# Side-chain substitutions in a nanobody against an Mth938-like protein

A surface that mixes exposed hydrocarbon with charge poses a double problem: a binder must cover the nonpolar groups without stripping water from charges it cannot pair. The Mth938-like domain-containing protein from Kangiellaceae presented such a site, with methionine, valine and tryptophan lying on helices beside glutamate and lysine.

Target sequence: MDISLDTNAGDFQIRSYRDRAILINAREYREPLTLSLNKLDQHSLPETVEAITVSALKELKIQDYEAVLLGTGPELIQPSWEIIEAAQMMGAPLEVMSTGAACRTFTILSSEGRQVLAILYP

Starting nanobody: QVQLVESGGGMVQPGGSLRLSCAASGFTLDGAFLSWVRRAPGKGPEWVSTILIEIDLTNYADSVKGRFTISRDNAKNTLYLQMNSLKPEDTALYYCAARDYSLREEHWGQGTQVTVSS

This is the structural model for those sequences.
Amino acid sequence: MDISLDTNAGDFQIRSYRDRAILINAREYREPLTLSLNKLDQHSLPETVEAITVSALKELKIQDYEAVLLGTGPELIQPSWEIIEAAQMMGAPLEVMSTGAACRTFTILSSEGRQVLAILYP
Amino acid sequence: QVQLVESGGGMVQPGGSLRLSCAASGFTLDGAFLSWVRRAPGKGPEWVSTILIEIDLTNYADSVKGRFTISRDNAKNTLYLQMNSLKPEDTALYYCAARDYSLREEHWGQGTQVTVSS
Repeated sequence: MDISLDTNAGDFQIRSYRDRAILINAREYREPLTLSLNKLDQHSLPETVEAITVSALKELKIQDYEAVLLGTGPELIQPSWEIIEAAQMMGAPLEVMSTGAACRTFTILSSEGRQVLAILYP
Repeated sequence: QVQLVESGGGMVQPGGSLRLSCAASGFTLDGAFLSWVRRAPGKGPEWVSTILIEIDLTNYADSVKGRFTISRDNAKNTLYLQMNSLKPEDTALYYCAARDYSLREEHWGQGTQVTVSS
């Protein structure tokens, strides 16, 4: 039984992550994406974690969220110190983890109605 | 070649004010993290303030919030630190620093001394 579905206020449910594919609702995603309670976007991210820019963080308005997750793929990858420092300055530190961990954390936080942004690299 | 030259330090009584300047050459202020860092006698370096010009964002150490203001003047290619309500514990050598992560460059000035004593 998935109790979190009964309390989830968002439009998106992460169903699985495997083989570099994230299943969200009824669709698989194999390219980088951002996900919040009511928005999914694939046009704001570079192809690699290392290429994320400060401008991208500003455009995502990360300061508007209670938590900002960065899922770096099957394994943890350290992003540049530039974006770590920028996010901290914006008051919205990046929580860096594997994409699997980010998917699980997003599911918990979104089920509680928390304003979470997940930046996911399959 | 990037050069950073600080000025404006000096001796001041508690409660006084100073404005530090950091003149940059060979470097455009856009797109960089610009910081003030200080080193008090017998202590390691202490971060004071940073401005991230690309998104016009500033941040301060808790010890200086409300008293110090970081700013810039694009026409003069100069970074400033306005220091008000100075305290003896603000006594330090103040350095200007510029970081450009994409070029993996970090530049420092030689520092300007601020002394706050009664």

All structures and effects on binding described here were computed by a structure prediction model, and none was measured. A script chose the substitutions, making each variant from the best design so far, called the parent. Residues are numbered sequentially along each chain, without an antibody numbering scheme.

## Phe33His

Phe33His, in the binder's CDR1 loop, ranked lower than the starting design. The ring became smaller and more polar, but neither design had a reliable pose from which to read contacts.

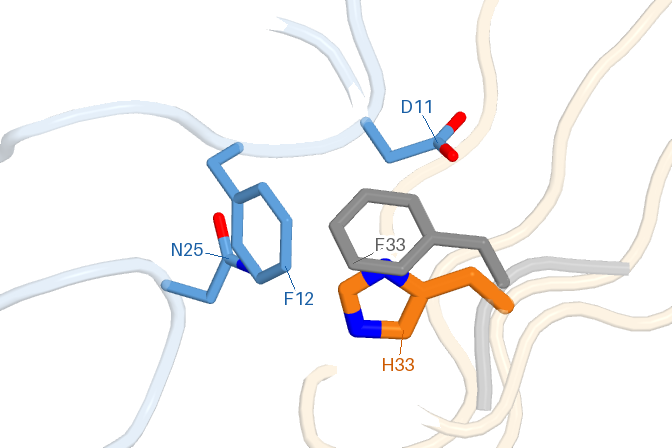
Phe33His near target Asp11, Phe12 and Asn25, with the parent laid onto the variant's pose (old side chain gray, new orange, target residues blue). Here and below, any dashes link polar atoms that lie close in one sampled model; the text follows the consensus of the predictions, so the two can differ.

## Arg99Glu

The CDR3 charge reversal Arg99Glu also ranked lower. Its placement remained uncertain, so no particular repulsion could be blamed.

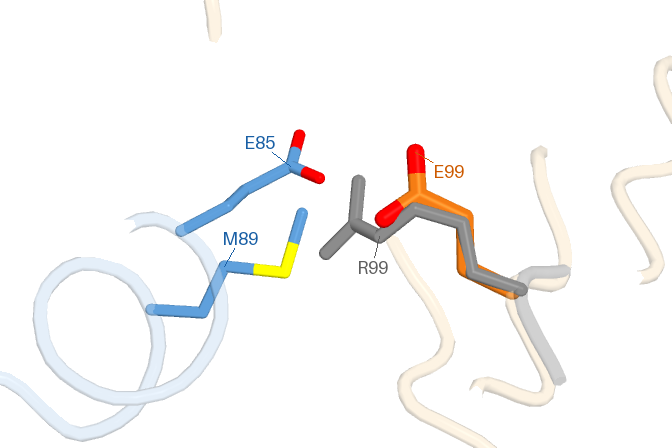
Arg99Glu near target Glu85 and Met89, with the parent laid onto the variant's pose.

## Thr50His

With Thr50His in CDR2, the nanobody was predicted to bind more weakly. A ring replaced a small polar side chain, but no dependable complex emerged to explain the decline.

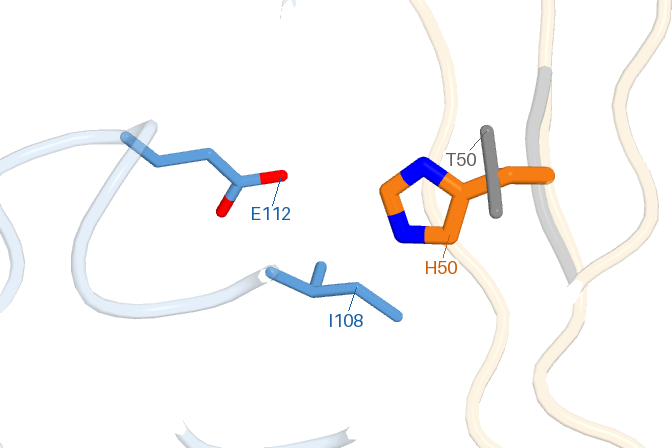
Thr50His near target Ile108 and Glu112, with the parent laid onto the variant's pose.

## Leu52Phe and Tyr101Leu

Together, Leu52Phe and Tyr101Leu ranked lower, and the starting design remained the parent. CDR2 gained an aromatic ring and CDR3 lost one, with the pose still unresolved.

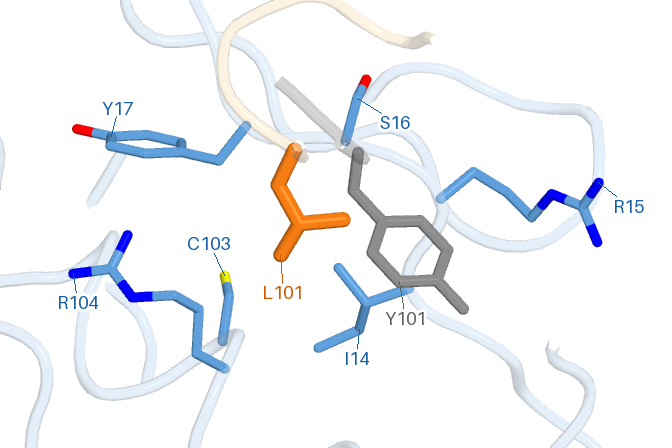
Tyr101Leu near target Ile14, Arg15, Tyr17 and Arg104, with the parent laid onto the variant's pose.

## Leu57Val

Leu57Val, in CDR2, ranked far higher and became the parent. Where Leu57 had no assignable partners, Val57 rested against target Met89 and Met90 in a defined complex. Valine is shorter than leucine and branches nearer the backbone, so it plausibly met the methionines while letting neighboring binder residues approach the helix.

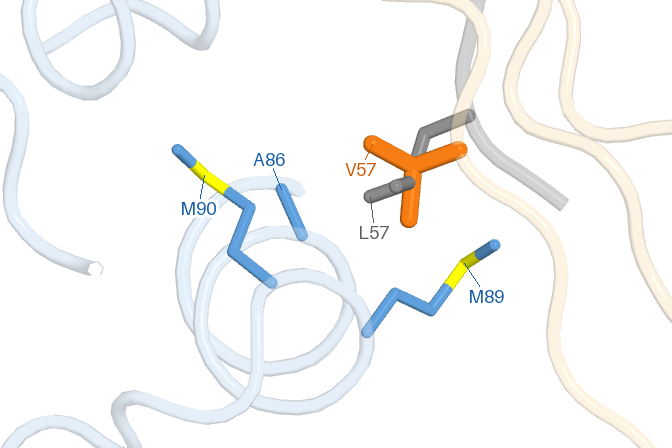
Leu57Val beside target Ala86, Met89 and Met90.

## Asp30Asn and Leu34Met

The CDR1 pair Asp30Asn and Leu34Met left the ranking essentially unchanged and was not kept. Neither position touched the target consistently before or after, which fitted the neutral result.

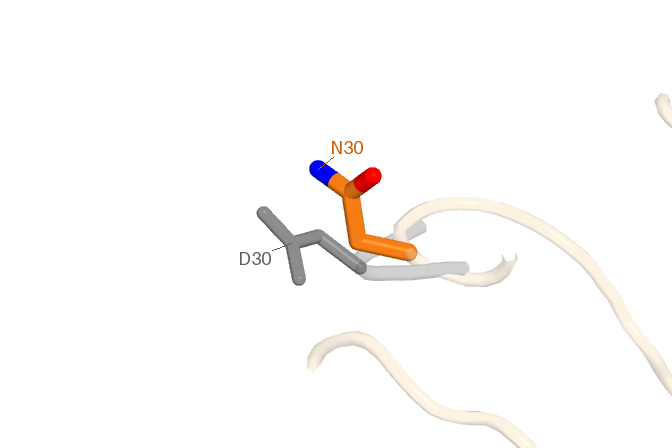
Asp30Asn, with no target residue close enough to draw.

## Phe33His and Thr50Trp

Combining Phe33His with Thr50Trp gave far weaker predicted binding. In the parent, Phe33 lay across target Glu82, Glu85, Ala86 and Met89, and Thr50 touched the same methionine. The variant could not be placed reliably. Lost nonpolar surface at position 33 or crowding at position 50 could each have been responsible.

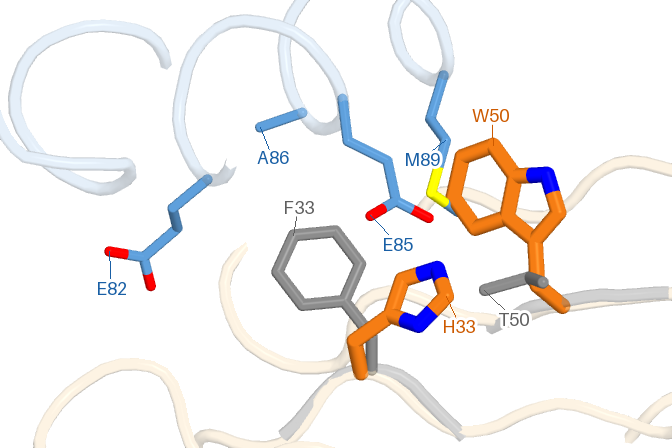
Phe33His and Thr50Trp laid onto the parent's pose, beside target Glu82, Glu85, Ala86 and Met89.

## Ile55Leu and Tyr101Val

The variant carrying Ile55Leu and Tyr101Val ranked far lower. Binder Ile55, in CDR2, had fitted against target Val54, Lys58 and Met90. Binder Tyr101 had lain against target Trp81 and Glu82 and hydrogen-bonded to Glu85. With one side chain reshaped and the other shortened, the pose became uncertain, and their effects could not be separated.

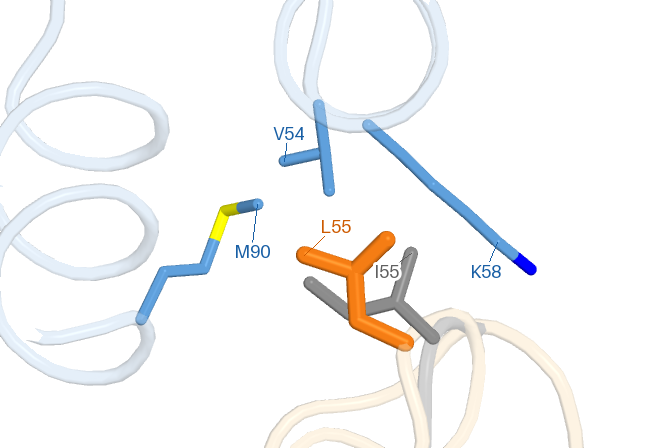
Ile55Leu laid onto the parent's pose, beside target Val54, Lys58 and Met90.

## Glu54Phe

Glu54Phe, in CDR2, was predicted to bind much more weakly. Binder Glu54 had touched target Val54, whereas the variant had no well-defined interface. A nonpolar neighbor might seem to invite phenylalanine, but this position apparently suited a flexible, polar side chain better than a rigid ring.

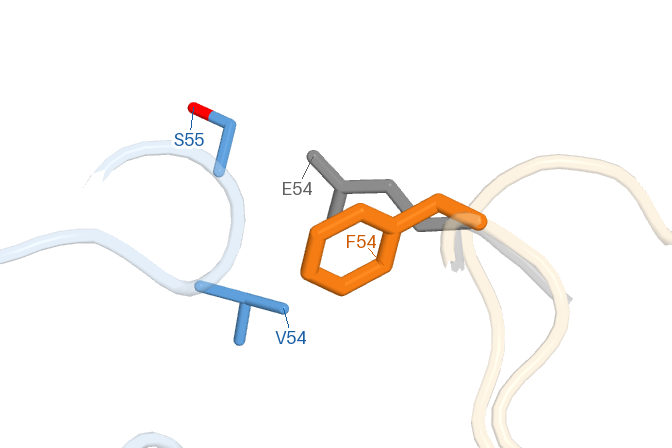
Glu54Phe laid onto the parent's pose, beside target Val54 and Ser55.

## Tyr101Asn

On its own, Tyr101Asn ranked far lower. Tyrosine's contacts with target Trp81, Glu82 and Glu85 gave way to an uncertain pose. Asparagine can form hydrogen bonds, but it probably lacked the reach and broad face of the phenol.

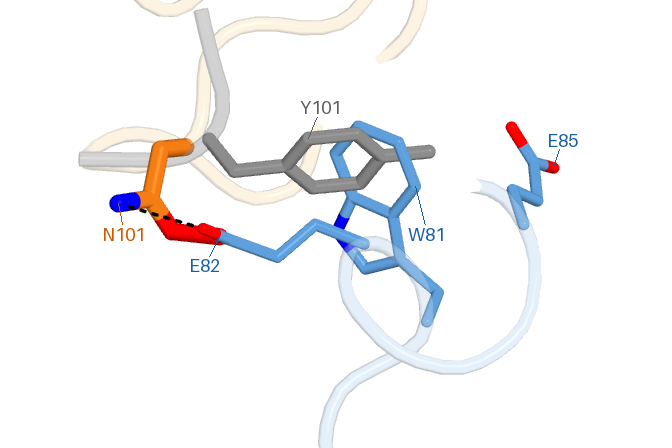
Tyr101Asn with target Trp81, Glu82 and Glu85.

## Val57Trp

Predicted binding weakened sharply with Val57Trp. The valine's fit against target Met89 and Met90 was lost along with any reliable placement. Since leucine had also fared much worse than valine, the likeliest inference was that position 57 had little room.

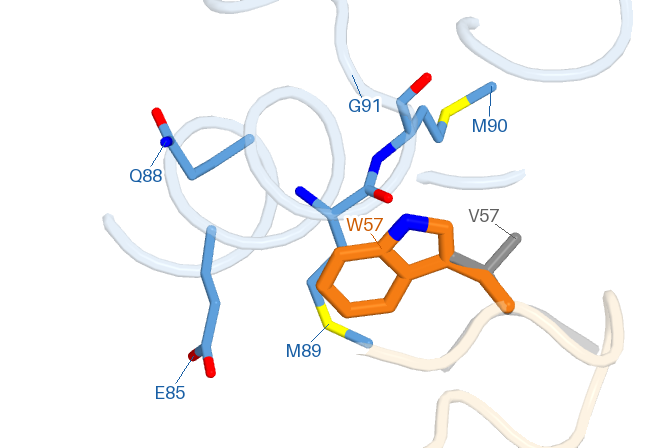
Val57Trp laid onto the parent's pose, near target Glu85, Gln88, Met89 and Met90.

## Phe33Ile and Asn59Trp

Phe33Ile with Asn59Trp ranked far below the parent. The first removed the ring covering target Glu82, Glu85, Ala86 and Met89, and the second put a bulky indole where CDR2 had only grazed that methionine. Either might explain why no credible complex was modelled.

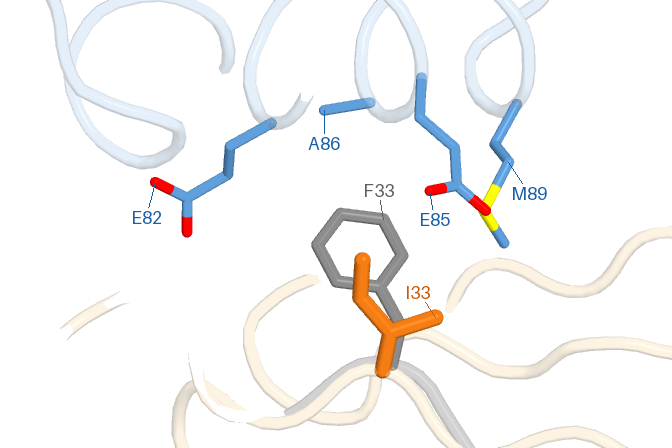
Phe33Ile laid onto the parent's pose, beside target Glu82, Glu85, Ala86 and Met89.

## Tyr101Phe

Tyr101Phe was predicted to bind far more weakly. It retained the ring that had met target Trp81 and Glu82, removing only the hydroxyl that bonded to Glu85, yet the pose became unreliable. The hydroxyl therefore seemed important in this parent, whether through that bond or by keeping the ring's tip polar beside an acidic surface.

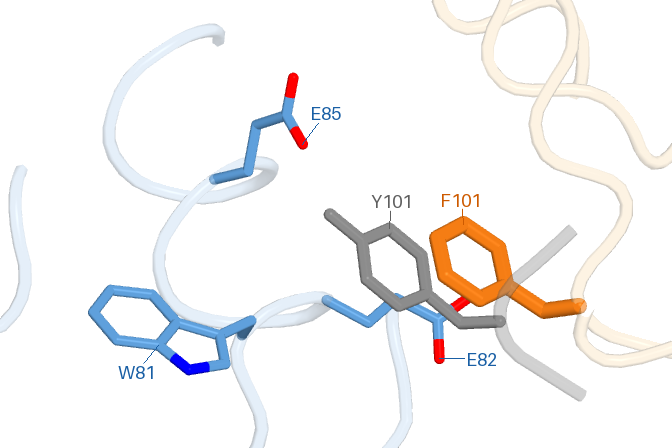
Tyr101Phe laid onto the parent's pose, beside target Trp81, Glu82 and Glu85.

## Thr58Ala and Arg99Lys

Thr58Ala and Arg99Lys together ranked about level with the parent and were not carried forward. Binder Thr58, in CDR2, had brushed target Met89, and binder Arg99 had formed a salt bridge with target Glu85. Neither replacement held a persistent contact. The bridge thus appeared dispensable, perhaps because water competes well for charges at a protein surface.

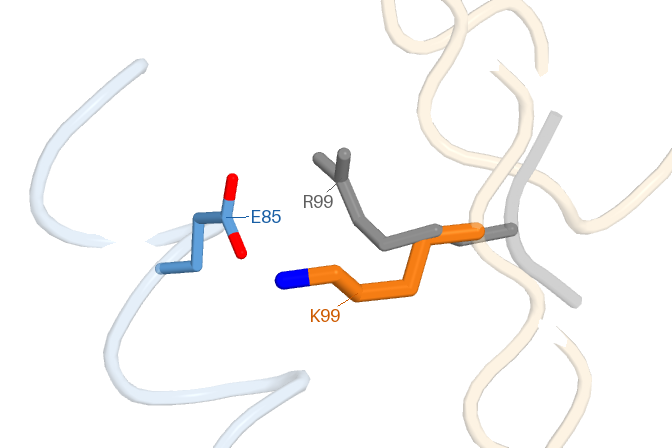
Arg99Lys with target Glu85.

## Phe33Trp

Phe33Trp ranked lower. The indole preserved contact with target Glu82, Glu85, Ala86 and Met89 and added a hydrogen bond to Glu82. Elsewhere, however, binder Leu52 parted from target Ala86, and binder Glu54 from target Val54. The larger ring may have held CDR2 away, costing more than the new bond returned.

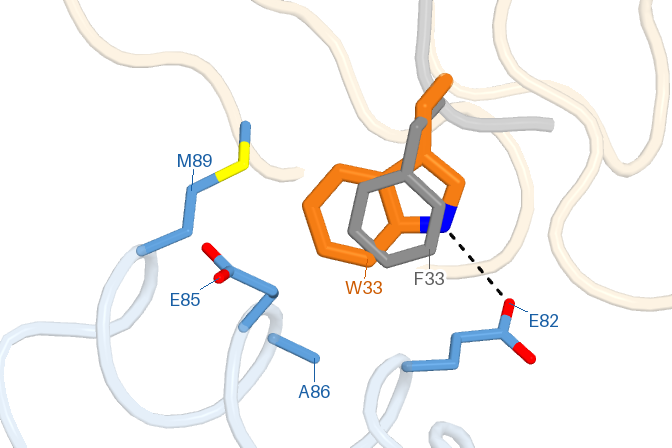
Phe33Trp beside target Glu82, Glu85, Ala86 and Met89.

## Gly31Lys and Ile53Val

With Gly31Lys in CDR1 and Ile53Val in CDR2, the nanobody was predicted to bind far more tightly, and both were kept. Gly31 had only skimmed target Glu82, while Ile53 and both new residues had no lasting target contact.

The interface shifted around them. Binder Phe33 gained target Trp81 and lost Ala86, binder Leu52 reached target Val54, and binder Glu54 gained a hydrogen bond to the backbone of target Ser55. Binder Tyr101 lost its hydrogen bond to target Glu85, so that bond was evidently not required here. An indirect adjustment of the loops was a plausible cause of the gain, though neither substitution could be credited alone.

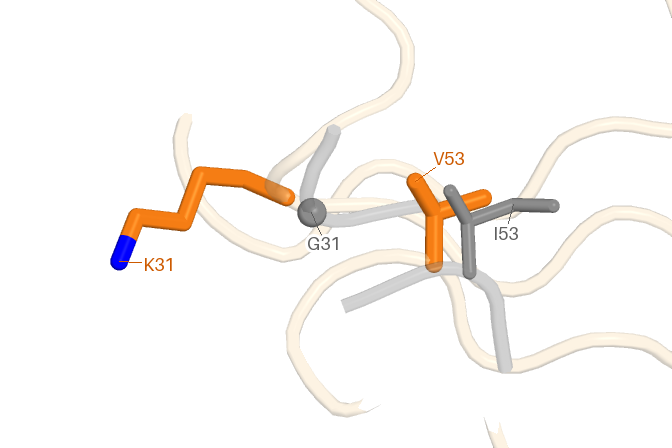
Gly31Lys and Ile53Val, with no target residue close enough to draw.

## The design with Gly31Lys, Ile53Val and Leu57Val

The best design overall carried these three substitutions. It ranked far higher than the start and had a confidently predicted interface.

Final sequence: QVQLVESGGGMVQPGGSLRLSCAASGFTLDKAFLSWVRRAPGKGPEWVSTILVEIDVTNYADSVKGRFTISRDNAKNTLYLQMNSLKPEDTALYYCAARDYSLREEHWGQGTQVTVSS

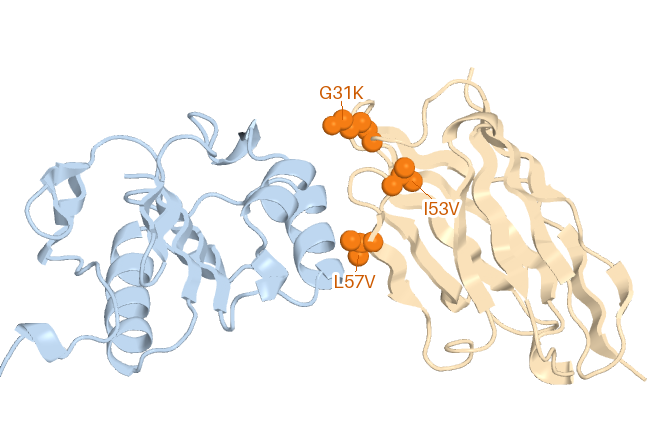
The final complex, with the target pale blue, the binder pale orange and side chains differing from the start as orange spheres.

## What the predictions favored

Over the target's nonpolar patch of Val54, Ala86, Met89 and Met90, the predictions favored modestly sized CDR2 side chains: Thr50, Leu52, Ile55 and Val57. The evidence was clearest at binder position 57, where valine far outranked leucine and tryptophan. Binder position 54 favored glutamate over phenylalanine, and in the final model it hydrogen-bonded to target Ser55.

Along target Trp81, Glu82 and Glu85, the preferred partners were particular aromatics: phenylalanine at binder position 33 and tyrosine, hydroxyl included, at 101. Binder Arg99 and Arg104 formed salt bridges with target Glu85 and Glu82 respectively, although the former bridge had appeared expendable and the latter was never tested.

The predictions argued against adding bulky rings to CDR2, enlarging Phe33, trimming Tyr101 or making binder position 99 acidic. Overall, they favored a close fit across the loops above any single added polar bond, and residues outside direct contact appeared able to improve that fit.